Interviewer: A cysteine sits among the hydrophobic side chains of a helix on our target, DNA-directed RNA polymerase subunit Rpo11 from Methanocorpusculaceae.

The target sequence is: MYKGMKLKIIELEKDKIRVTLEGEGHTIVNALVDEILADPEVDVAKYVIKYQFSDPEVFITMKPGSTKEPLTVMREAAQHMIDRCDALLSCLKN

The starting minibinder, 81 residues long, is: MSEEERRRREIEERIREYLEEAEELGEPMARAGLEEEFEEAKARMREVGEKMVEKGASLALVDAKFLAPILVLQIRRAEAQ

Folding the sequences together gives this model.
């Protein structure tokens, strides 16, 4: 039975964030990182899964001089994922 | 039961599980002052779920469509803290 995704913040500073997405794997976290990297104020965005079946860890840093918050970048990236899914859903027939 | 009926029930059950997961965020969101935002997101997820069942969406699309809004809600709660 699916047990749900949980976001845990490991480190949060004005220009960086490190989180885990408990219960998820490569598919969703790769898509999230791709959307994060589309933001021009992002310096580094990557994920790591330290062991087979361990929870992915996502790390984001902002470019020097950026005032954009890392959590805002993550929220916008997740929203872009929703928008892509809406486009796919609109292609389904009744 | 036909294969189509079994697949439809599988989609419905998966969506119900996601809606139950979202419901668990209700109390934390309310404590963060975000109760109305949570209720709106939940209502939207419910409406989308009904359309996905009607249109025969794949389980992969269901997973994608429900994981992202749950992630948005969790990020919103973290921003409010």
């Amino acid at each position: 039975m699916y047990k749900g995704m949980k976001l845990k913040i490991i480190e949060l500073e004005k220009d960086k964030i490190r989180v885990t997405l408990e219960g998820e794997g490569h598919t969703i976290v790769n898509a999230l990182v791709d959307e994060i990297l589309a933001d021009p104020e992002v310096d580094v965005a990557k994920y790591v899964i330290k062991y087979q079946f361990s929870d992915p860890e996502v790390f984001i840093t902002m470019k020097p001089g950026s005032t954009k918050e890392p959590l805002t970048v993550m929220r916008e990236a997740a929203q872009h994922m929703i928008d892509r899914c809406d486009a796919l859903l609109s292609c389904l027939k009744n | 039961m036909s294969e189509e009926e079994r697949r439809r029930r599988e989609i419905e059950e998966r969506i119900r599980e996601y809606l139950e997961e979202a419901e668990e965020l209700g109390e934390p969101m309310a404590r963060a002052g975000l109760e109305e935002e949570f209720e709106e997101a939940k209502a939207r997820m419910r409406e989308v779920g009904e359309k996905m069942v009607e249109k025969g969406a794949s389980l992969a699309l269901v997973d994608a469509k429900f994981l992202a809004p749950i992630l948005v809600l969790q990020i919103r709660r973290a921003e409010a803290q």

How does it meet that cysteine?

Designer: Its third helix lies across target Cys85 and the neighboring hydrophobic surface, while its first and second helices reach the two ends of the target chain. All structures and binding effects here are computed rather than measured, and may be mistaken.

Interviewer: The first binder mutant changes glutamate 17 to aspartate and isoleucine 75 to threonine. What happens?

Designer: Computed binding goes down. Position 17, in the first helix, loses a faint contact with target Tyr2. In the third helix, Thr75 still meets target Leu71, Met74 and Arg75, but a smaller, polar side chain probably suits that greasy patch less well. Either mutation could be responsible.

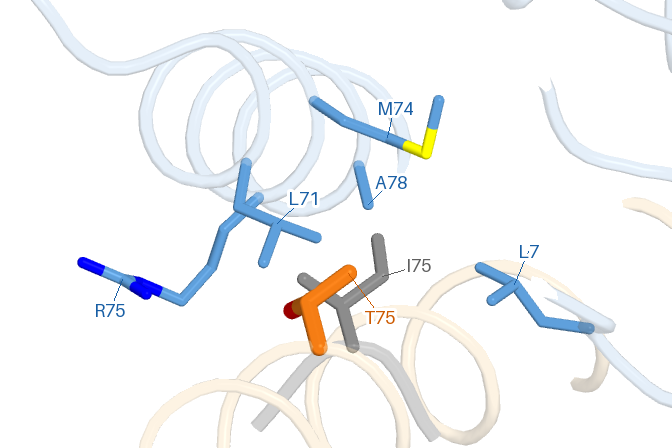
Isoleucine 75 to threonine near target Leu71, Met74 and Arg75, with the old side chain gray, the new one orange and target residues blue. Dashes in these pictures mark polar contacts in a single prediction; the text follows the consensus of the predictions, so the two can differ.

Interviewer: What about leucine 61 to valine with isoleucine 70 to lysine?

Designer: The calculation strongly disfavors the pair and finds no reliable binding arrangement. In the baseline, these third-helix residues cover hydrophobic surface: Leu61 meets target Cys85, Leu88, Leu89 and Leu92, and Ile70 meets target Met5. Shortening one and charging the other may spoil both patches.

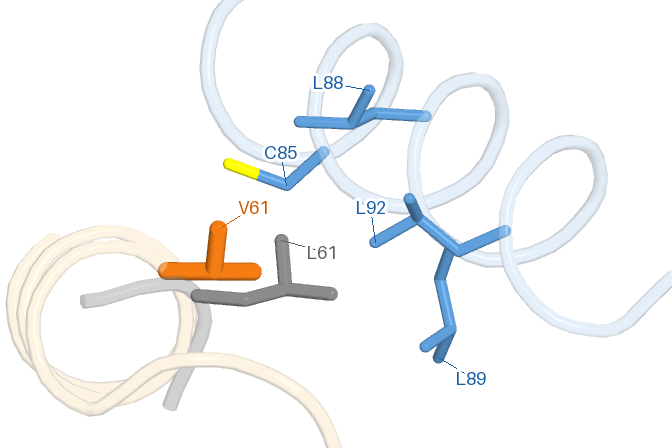
Leucine 61 to valine beside target Cys85, Leu88, Leu89 and Leu92.

Interviewer: And glutamine 74 to methionine with isoleucine 75 to glycine?

Designer: That comes out far behind in the prediction, with the binder's placement uncertain. Methionine cannot reproduce the hydrogen bonds from Gln74 to the backbone of target Met5 and Leu7. Glycine removes a packing side chain and may also loosen the third helix.

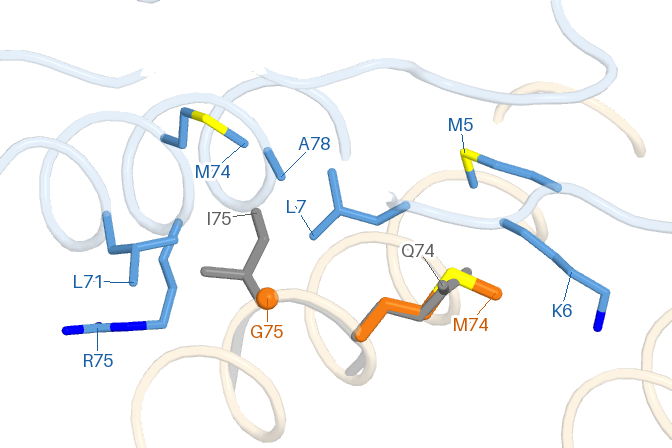
Glutamine 74 to methionine and isoleucine 75 to glycine, superimposed on the baseline pose near target Met5, Leu7 and Met74.

Interviewer: How does glutamate 54 to glutamine fare?

Designer: Computed binding is about level. This second-helix residue only grazes target Asn94, so losing that contact seems to matter little. The baseline stays.

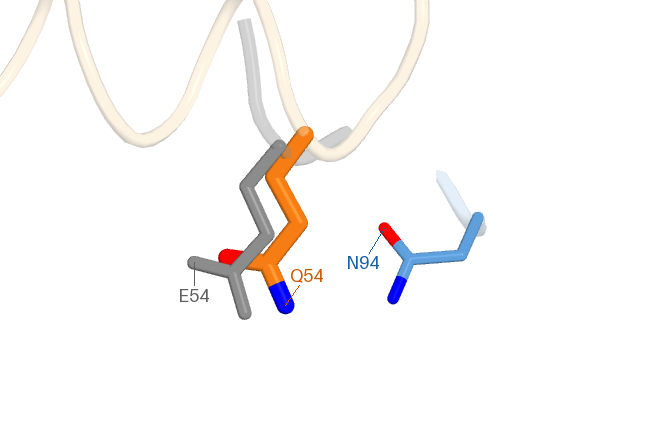
Glutamate 54 to glutamine near target Asn94.

Interviewer: Suppose we change glutamate 21 to arginine and glutamine 74 to leucine.

Designer: Together they are predicted to be harmless, though neither is kept. Both positions give up hydrogen bonds to the target backbone, and Arg21, in the first helix, just brushes target Gly4. Leu74 rests against target Met5, Lys6 and Leu7, so hydrophobic packing may compensate.

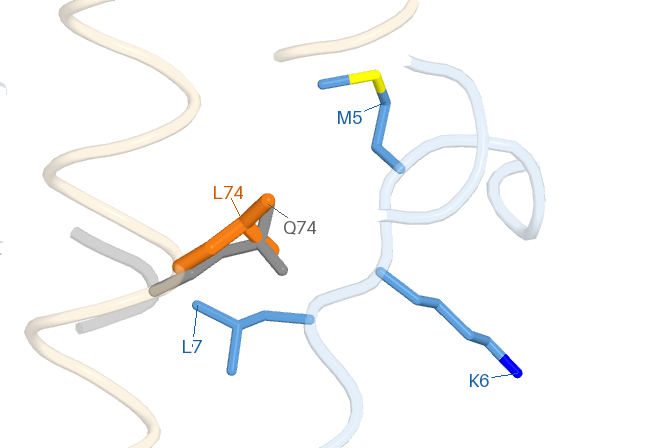
Glutamine 74 to leucine beside target Met5, Lys6 and Leu7.

Interviewer: What does glutamate 79 to arginine do?

Designer: The mutant is predicted to bind worse. Glu79, near the end of the third helix, forms a salt bridge with target Arg75. Arginine instead pairs with target Glu69 and hydrogen-bonds to target Thr72, while binder Gln74 loses its bond to target Leu7. The new partners apparently do not repay the losses.

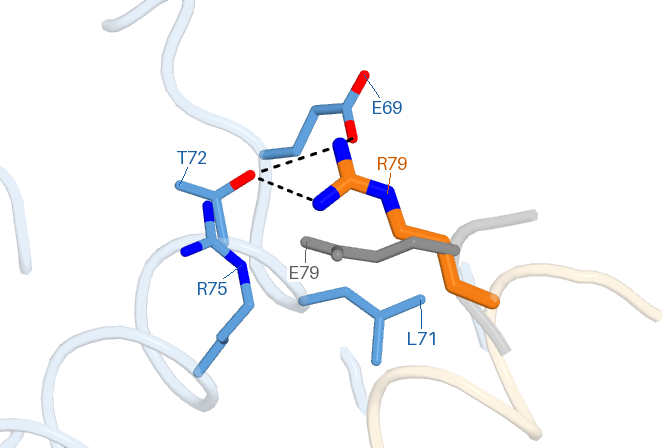
Glutamate 79 to arginine among target Glu69, Leu71, Thr72 and Arg75.

Interviewer: And glutamate 21 to glutamine with leucine 67 to glycine?

Designer: Computed binding drops sharply, and no dependable pose emerges. Leu67 normally lies against target Met5, Glu24 and Ile28. Glycine probably leaves a hollow and makes the third helix more flexible, although its effect is not isolated.

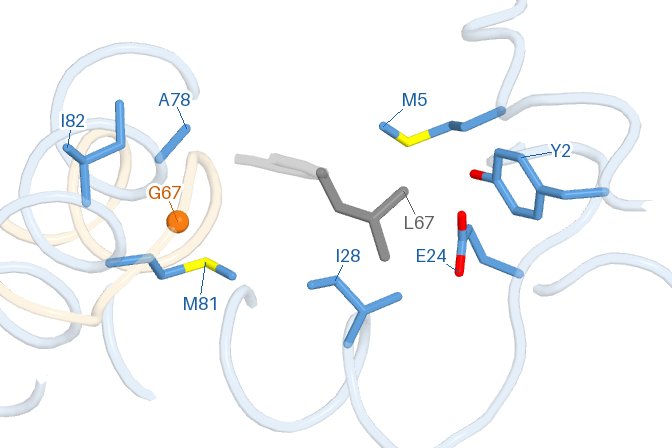
Leucine 67 to glycine, superimposed on the baseline pose near target Met5, Glu24 and Ile28.

Interviewer: What comes of changing the binder's leucine 71 to tryptophan?

Designer: It comes out roughly even in the prediction and is not adopted. From the third helix, leucine contacts target Met5, Leu32 and Ala78, whereas tryptophan reaches target Leu7, Leu21, Ile28, Leu32 and Met81. The pocket seems to have room, but losses elsewhere, including binder Glu21's backbone bond, may offset the wider packing.

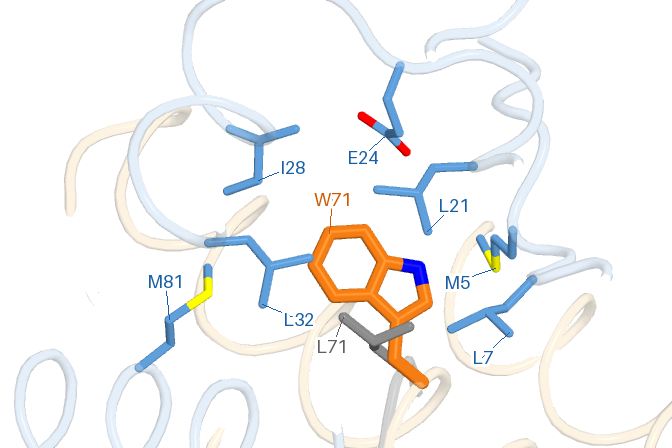
Leucine 71 to tryptophan among target Leu7, Leu21, Ile28, Leu32 and Met81.

Interviewer: How about leucine 71 to tyrosine with arginine 76 to tyrosine?

Designer: That combination is predicted to be harmful. Tyr76, also in the third helix, stays against target Arg75 and removes a close pairing of positive charges. Tyr71, however, trades leucine's partners for target Leu7 and Leu21. Since tryptophan is tolerated there, the hydroxyl is a likelier problem than bulk, but either mutation may be at fault.

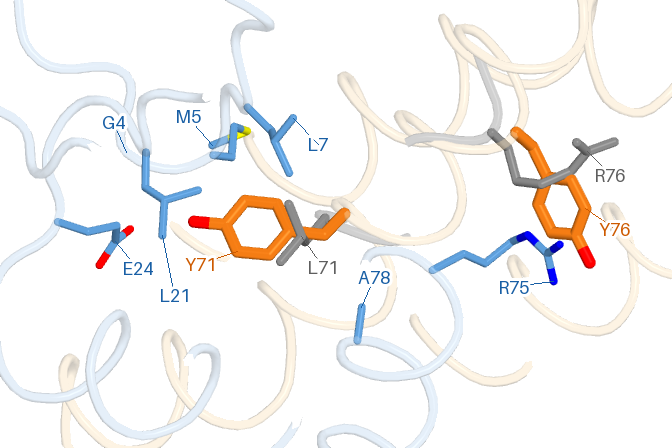
Leucine 71 to tyrosine and arginine 76 to tyrosine near target Leu7, Leu21 and Arg75.

Interviewer: What happens with valine 48 to alanine?

Designer: Computed binding goes up by a large margin, and this becomes the baseline. Either side chain only skims target Leu89 from the second helix, and binder Lys55 gains contact with target Asn94. That hardly explains so large an effect; perhaps alanine, which favors helices, helps the binder settle.

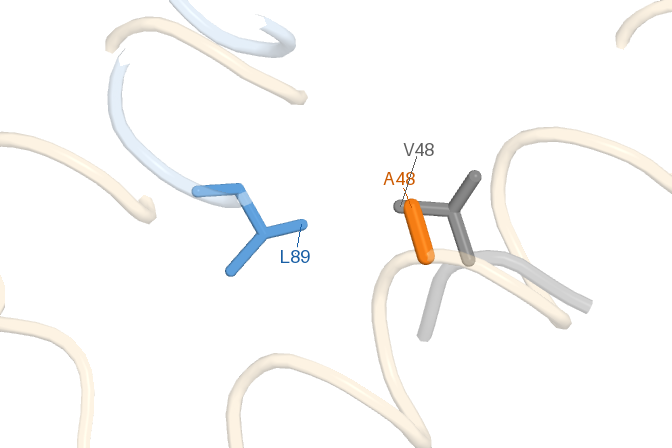
Valine 48 to alanine near target Leu89.

Interviewer: On that baseline, what about lysine 55 to glutamine with alanine 57 to threonine?

Designer: The pair is disfavored by the calculation. From the second helix, Lys55 hydrogen-bonds to the backbone of target Leu89 and Leu92, while glutamine holds no lasting contact. In the adjoining loop, position 57 loses a light touch on target Leu92.

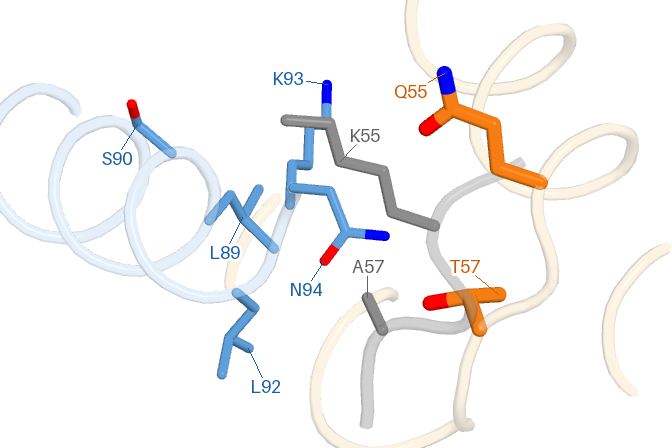
Lysine 55 to glutamine and alanine 57 to threonine near target Leu89, Leu92 and Asn94.

Interviewer: And isoleucine 15 to valine with lysine 55 to arginine?

Designer: This mutant is predicted to bind better, and both mutations carry forward. Arg55 keeps those backbone bonds, and binder Glu54 gains a hydrogen bond to target Asn94. A long, positive side chain plausibly suits the carbonyls exposed where the target helix ends. Position 15, in the first helix, makes no stable target contact but could contribute indirectly.

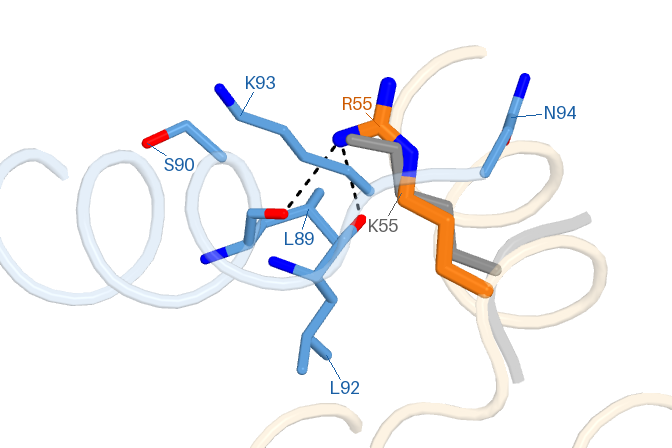
Lysine 55 to arginine beside target Leu89, Leu92 and Asn94.

Interviewer: What follows from glutamate 21 to proline with alanine 64 to serine?

Designer: Computed binding falls. Glu21 contacts target Tyr2 and Gly4 and bonds to the Met5 backbone, whereas proline meets only target Lys3. Earlier mutants shed that bond without a net cost, so distortion of the first helix may matter more. Position 64, in the third helix, remains at the fringe of target Cys85.

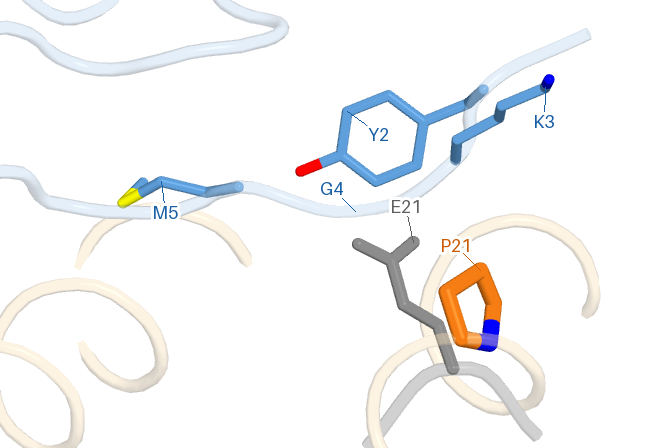
Glutamate 21 to proline near target Tyr2, Lys3, Gly4 and Met5.

Interviewer: How do proline 28 to leucine and lysine 65 to tyrosine fare?

Designer: They come out ahead in the prediction and join the baseline. Leu28 gives the first helix a new contact with target Tyr2. In the third helix, Tyr65 swaps a salt bridge to target Asp86 for a hydrogen bond, still covers Cys85 and extends to Leu89. Either gain in packing could account for the result.

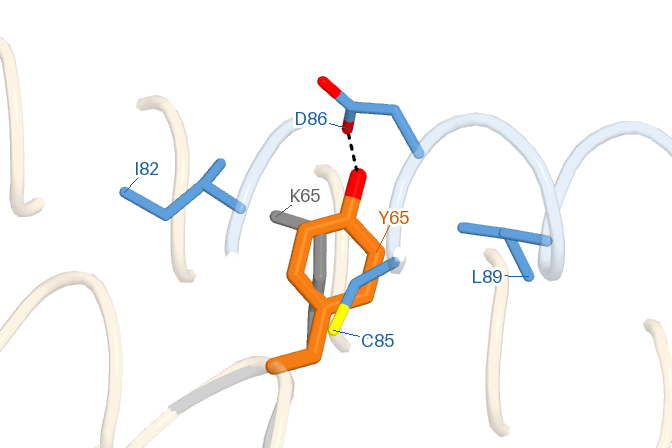
Lysine 65 to tyrosine beside target Cys85, Asp86 and Leu89.

Interviewer: What about glutamine 74 to arginine?

Designer: It is predicted to be harmful. Arginine keeps the backbone bond to target Met5 and adds packing against Lys6 and Leu7. But target Tyr2 leaves binder Glu24, Leu25 and Leu28 for binder Glu17 and Tyr18, possibly a poorer resting place.

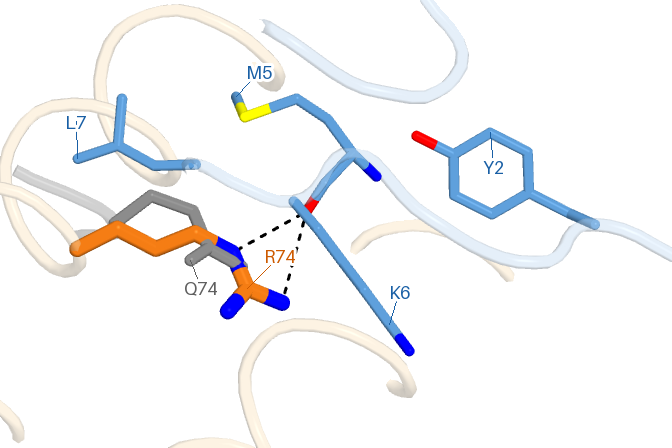
Glutamine 74 to arginine near target Tyr2, Met5, Lys6 and Leu7.

Interviewer: And arginine 55 to asparagine with alanine 64 to tyrosine?

Designer: The mutant comes out behind in the prediction. Tyr64 gains packing against target Ala31 and Cys85, but Asn55 loses the backbone bonds to target Leu89 and Leu92. As with glutamine, a shorter, neutral side chain seems less suitable at 55, though neither case isolates it.

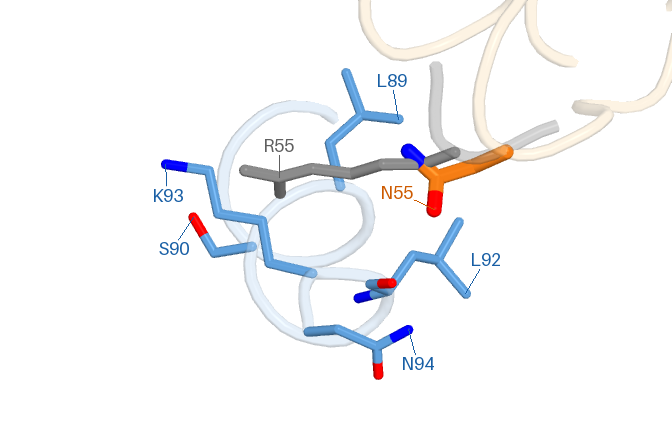
Arginine 55 to asparagine near target Leu89, Leu92 and Asn94.

Interviewer: What does tyrosine 65 to tryptophan do?

Designer: Computed binding goes down. Tryptophan still covers target Cys85 and hydrogen-bonds to Asp86, but touches Ile82 in place of Leu89. Tyrosine's shape may fit this stretch of target helix better.

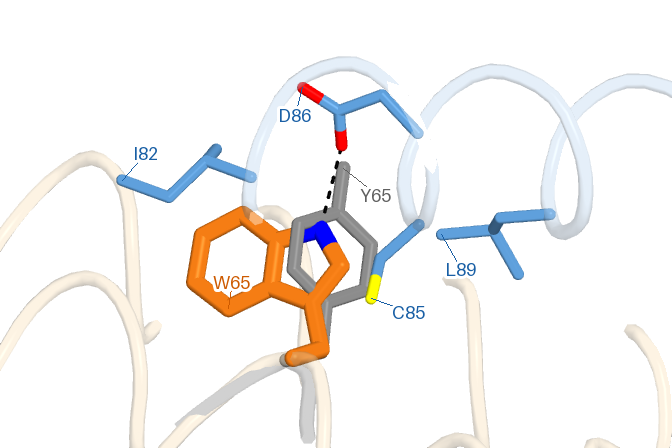
Tyrosine 65 to tryptophan beside target Ile82, Cys85, Asp86 and Leu89.

Interviewer: And arginine 76 to histidine?

Designer: The calculation disfavors it. Despite their like charges, binder Arg76 lies against target Arg75, which histidine scarcely reaches. Binder Glu21 also loses its hydrogen bonds to target Tyr2 and Met5. The packing may be worth more than relief from repulsion.

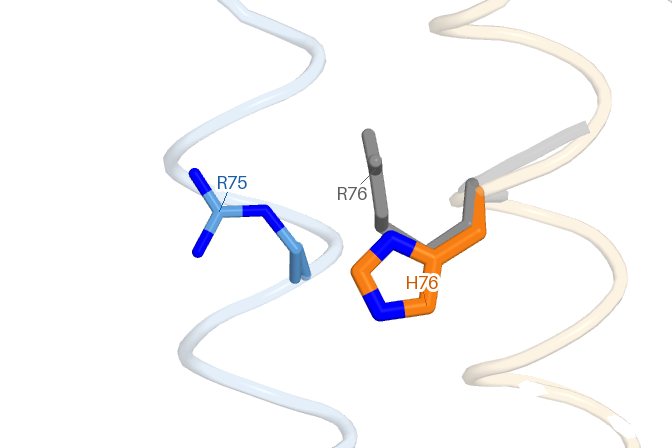
Arginine 76 to histidine near target Arg75.

Interviewer: Which design is best overall?

Designer: The one combining valine 48 to alanine, isoleucine 15 to valine, lysine 55 to arginine, proline 28 to leucine and lysine 65 to tyrosine. It is predicted to bind far better than the start, with a confidently modelled interface.

Its sequence is: MSEEERRRREIEERVREYLEEAEELGELMARAGLEEEFEEAKARMREAGEKMVERGASLALVDAYFLAPILVLQIRRAEAQ

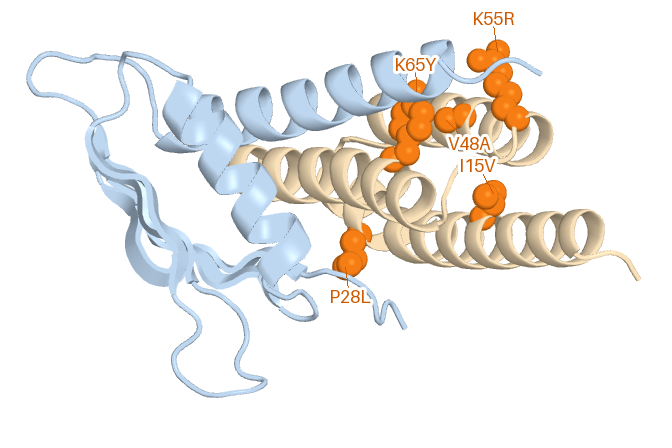
The whole final complex, with the target pale blue, the binder pale orange and side chains that differ from the start as orange spheres.

Interviewer: So what does this target want from a binder?

Designer: The predictions favor a hydrophobic face on the binder's third helix, built around Leu61, Leu67, Ile70, Leu71 and Ile75. Beside it, they favor tyrosine at 65 over target Cys85 and Asp86, and arginine at 76 with glutamate at 79 around target Arg75. In the second helix, alanine at 48 brings the clearest computed gain, and a long, positive residue at 55 appears to suit the end of the target helix. The first helix cradles target Tyr2 with binder Glu21, Glu24, Leu25 and Leu28.

The calculation argues against arginine at binder positions 74 or 79, tryptophan at 65 and histidine at 76. Paired mutations also suggest avoiding new glycines or prolines in the contacting helices, and smaller or more polar residues on the hydrophobic face.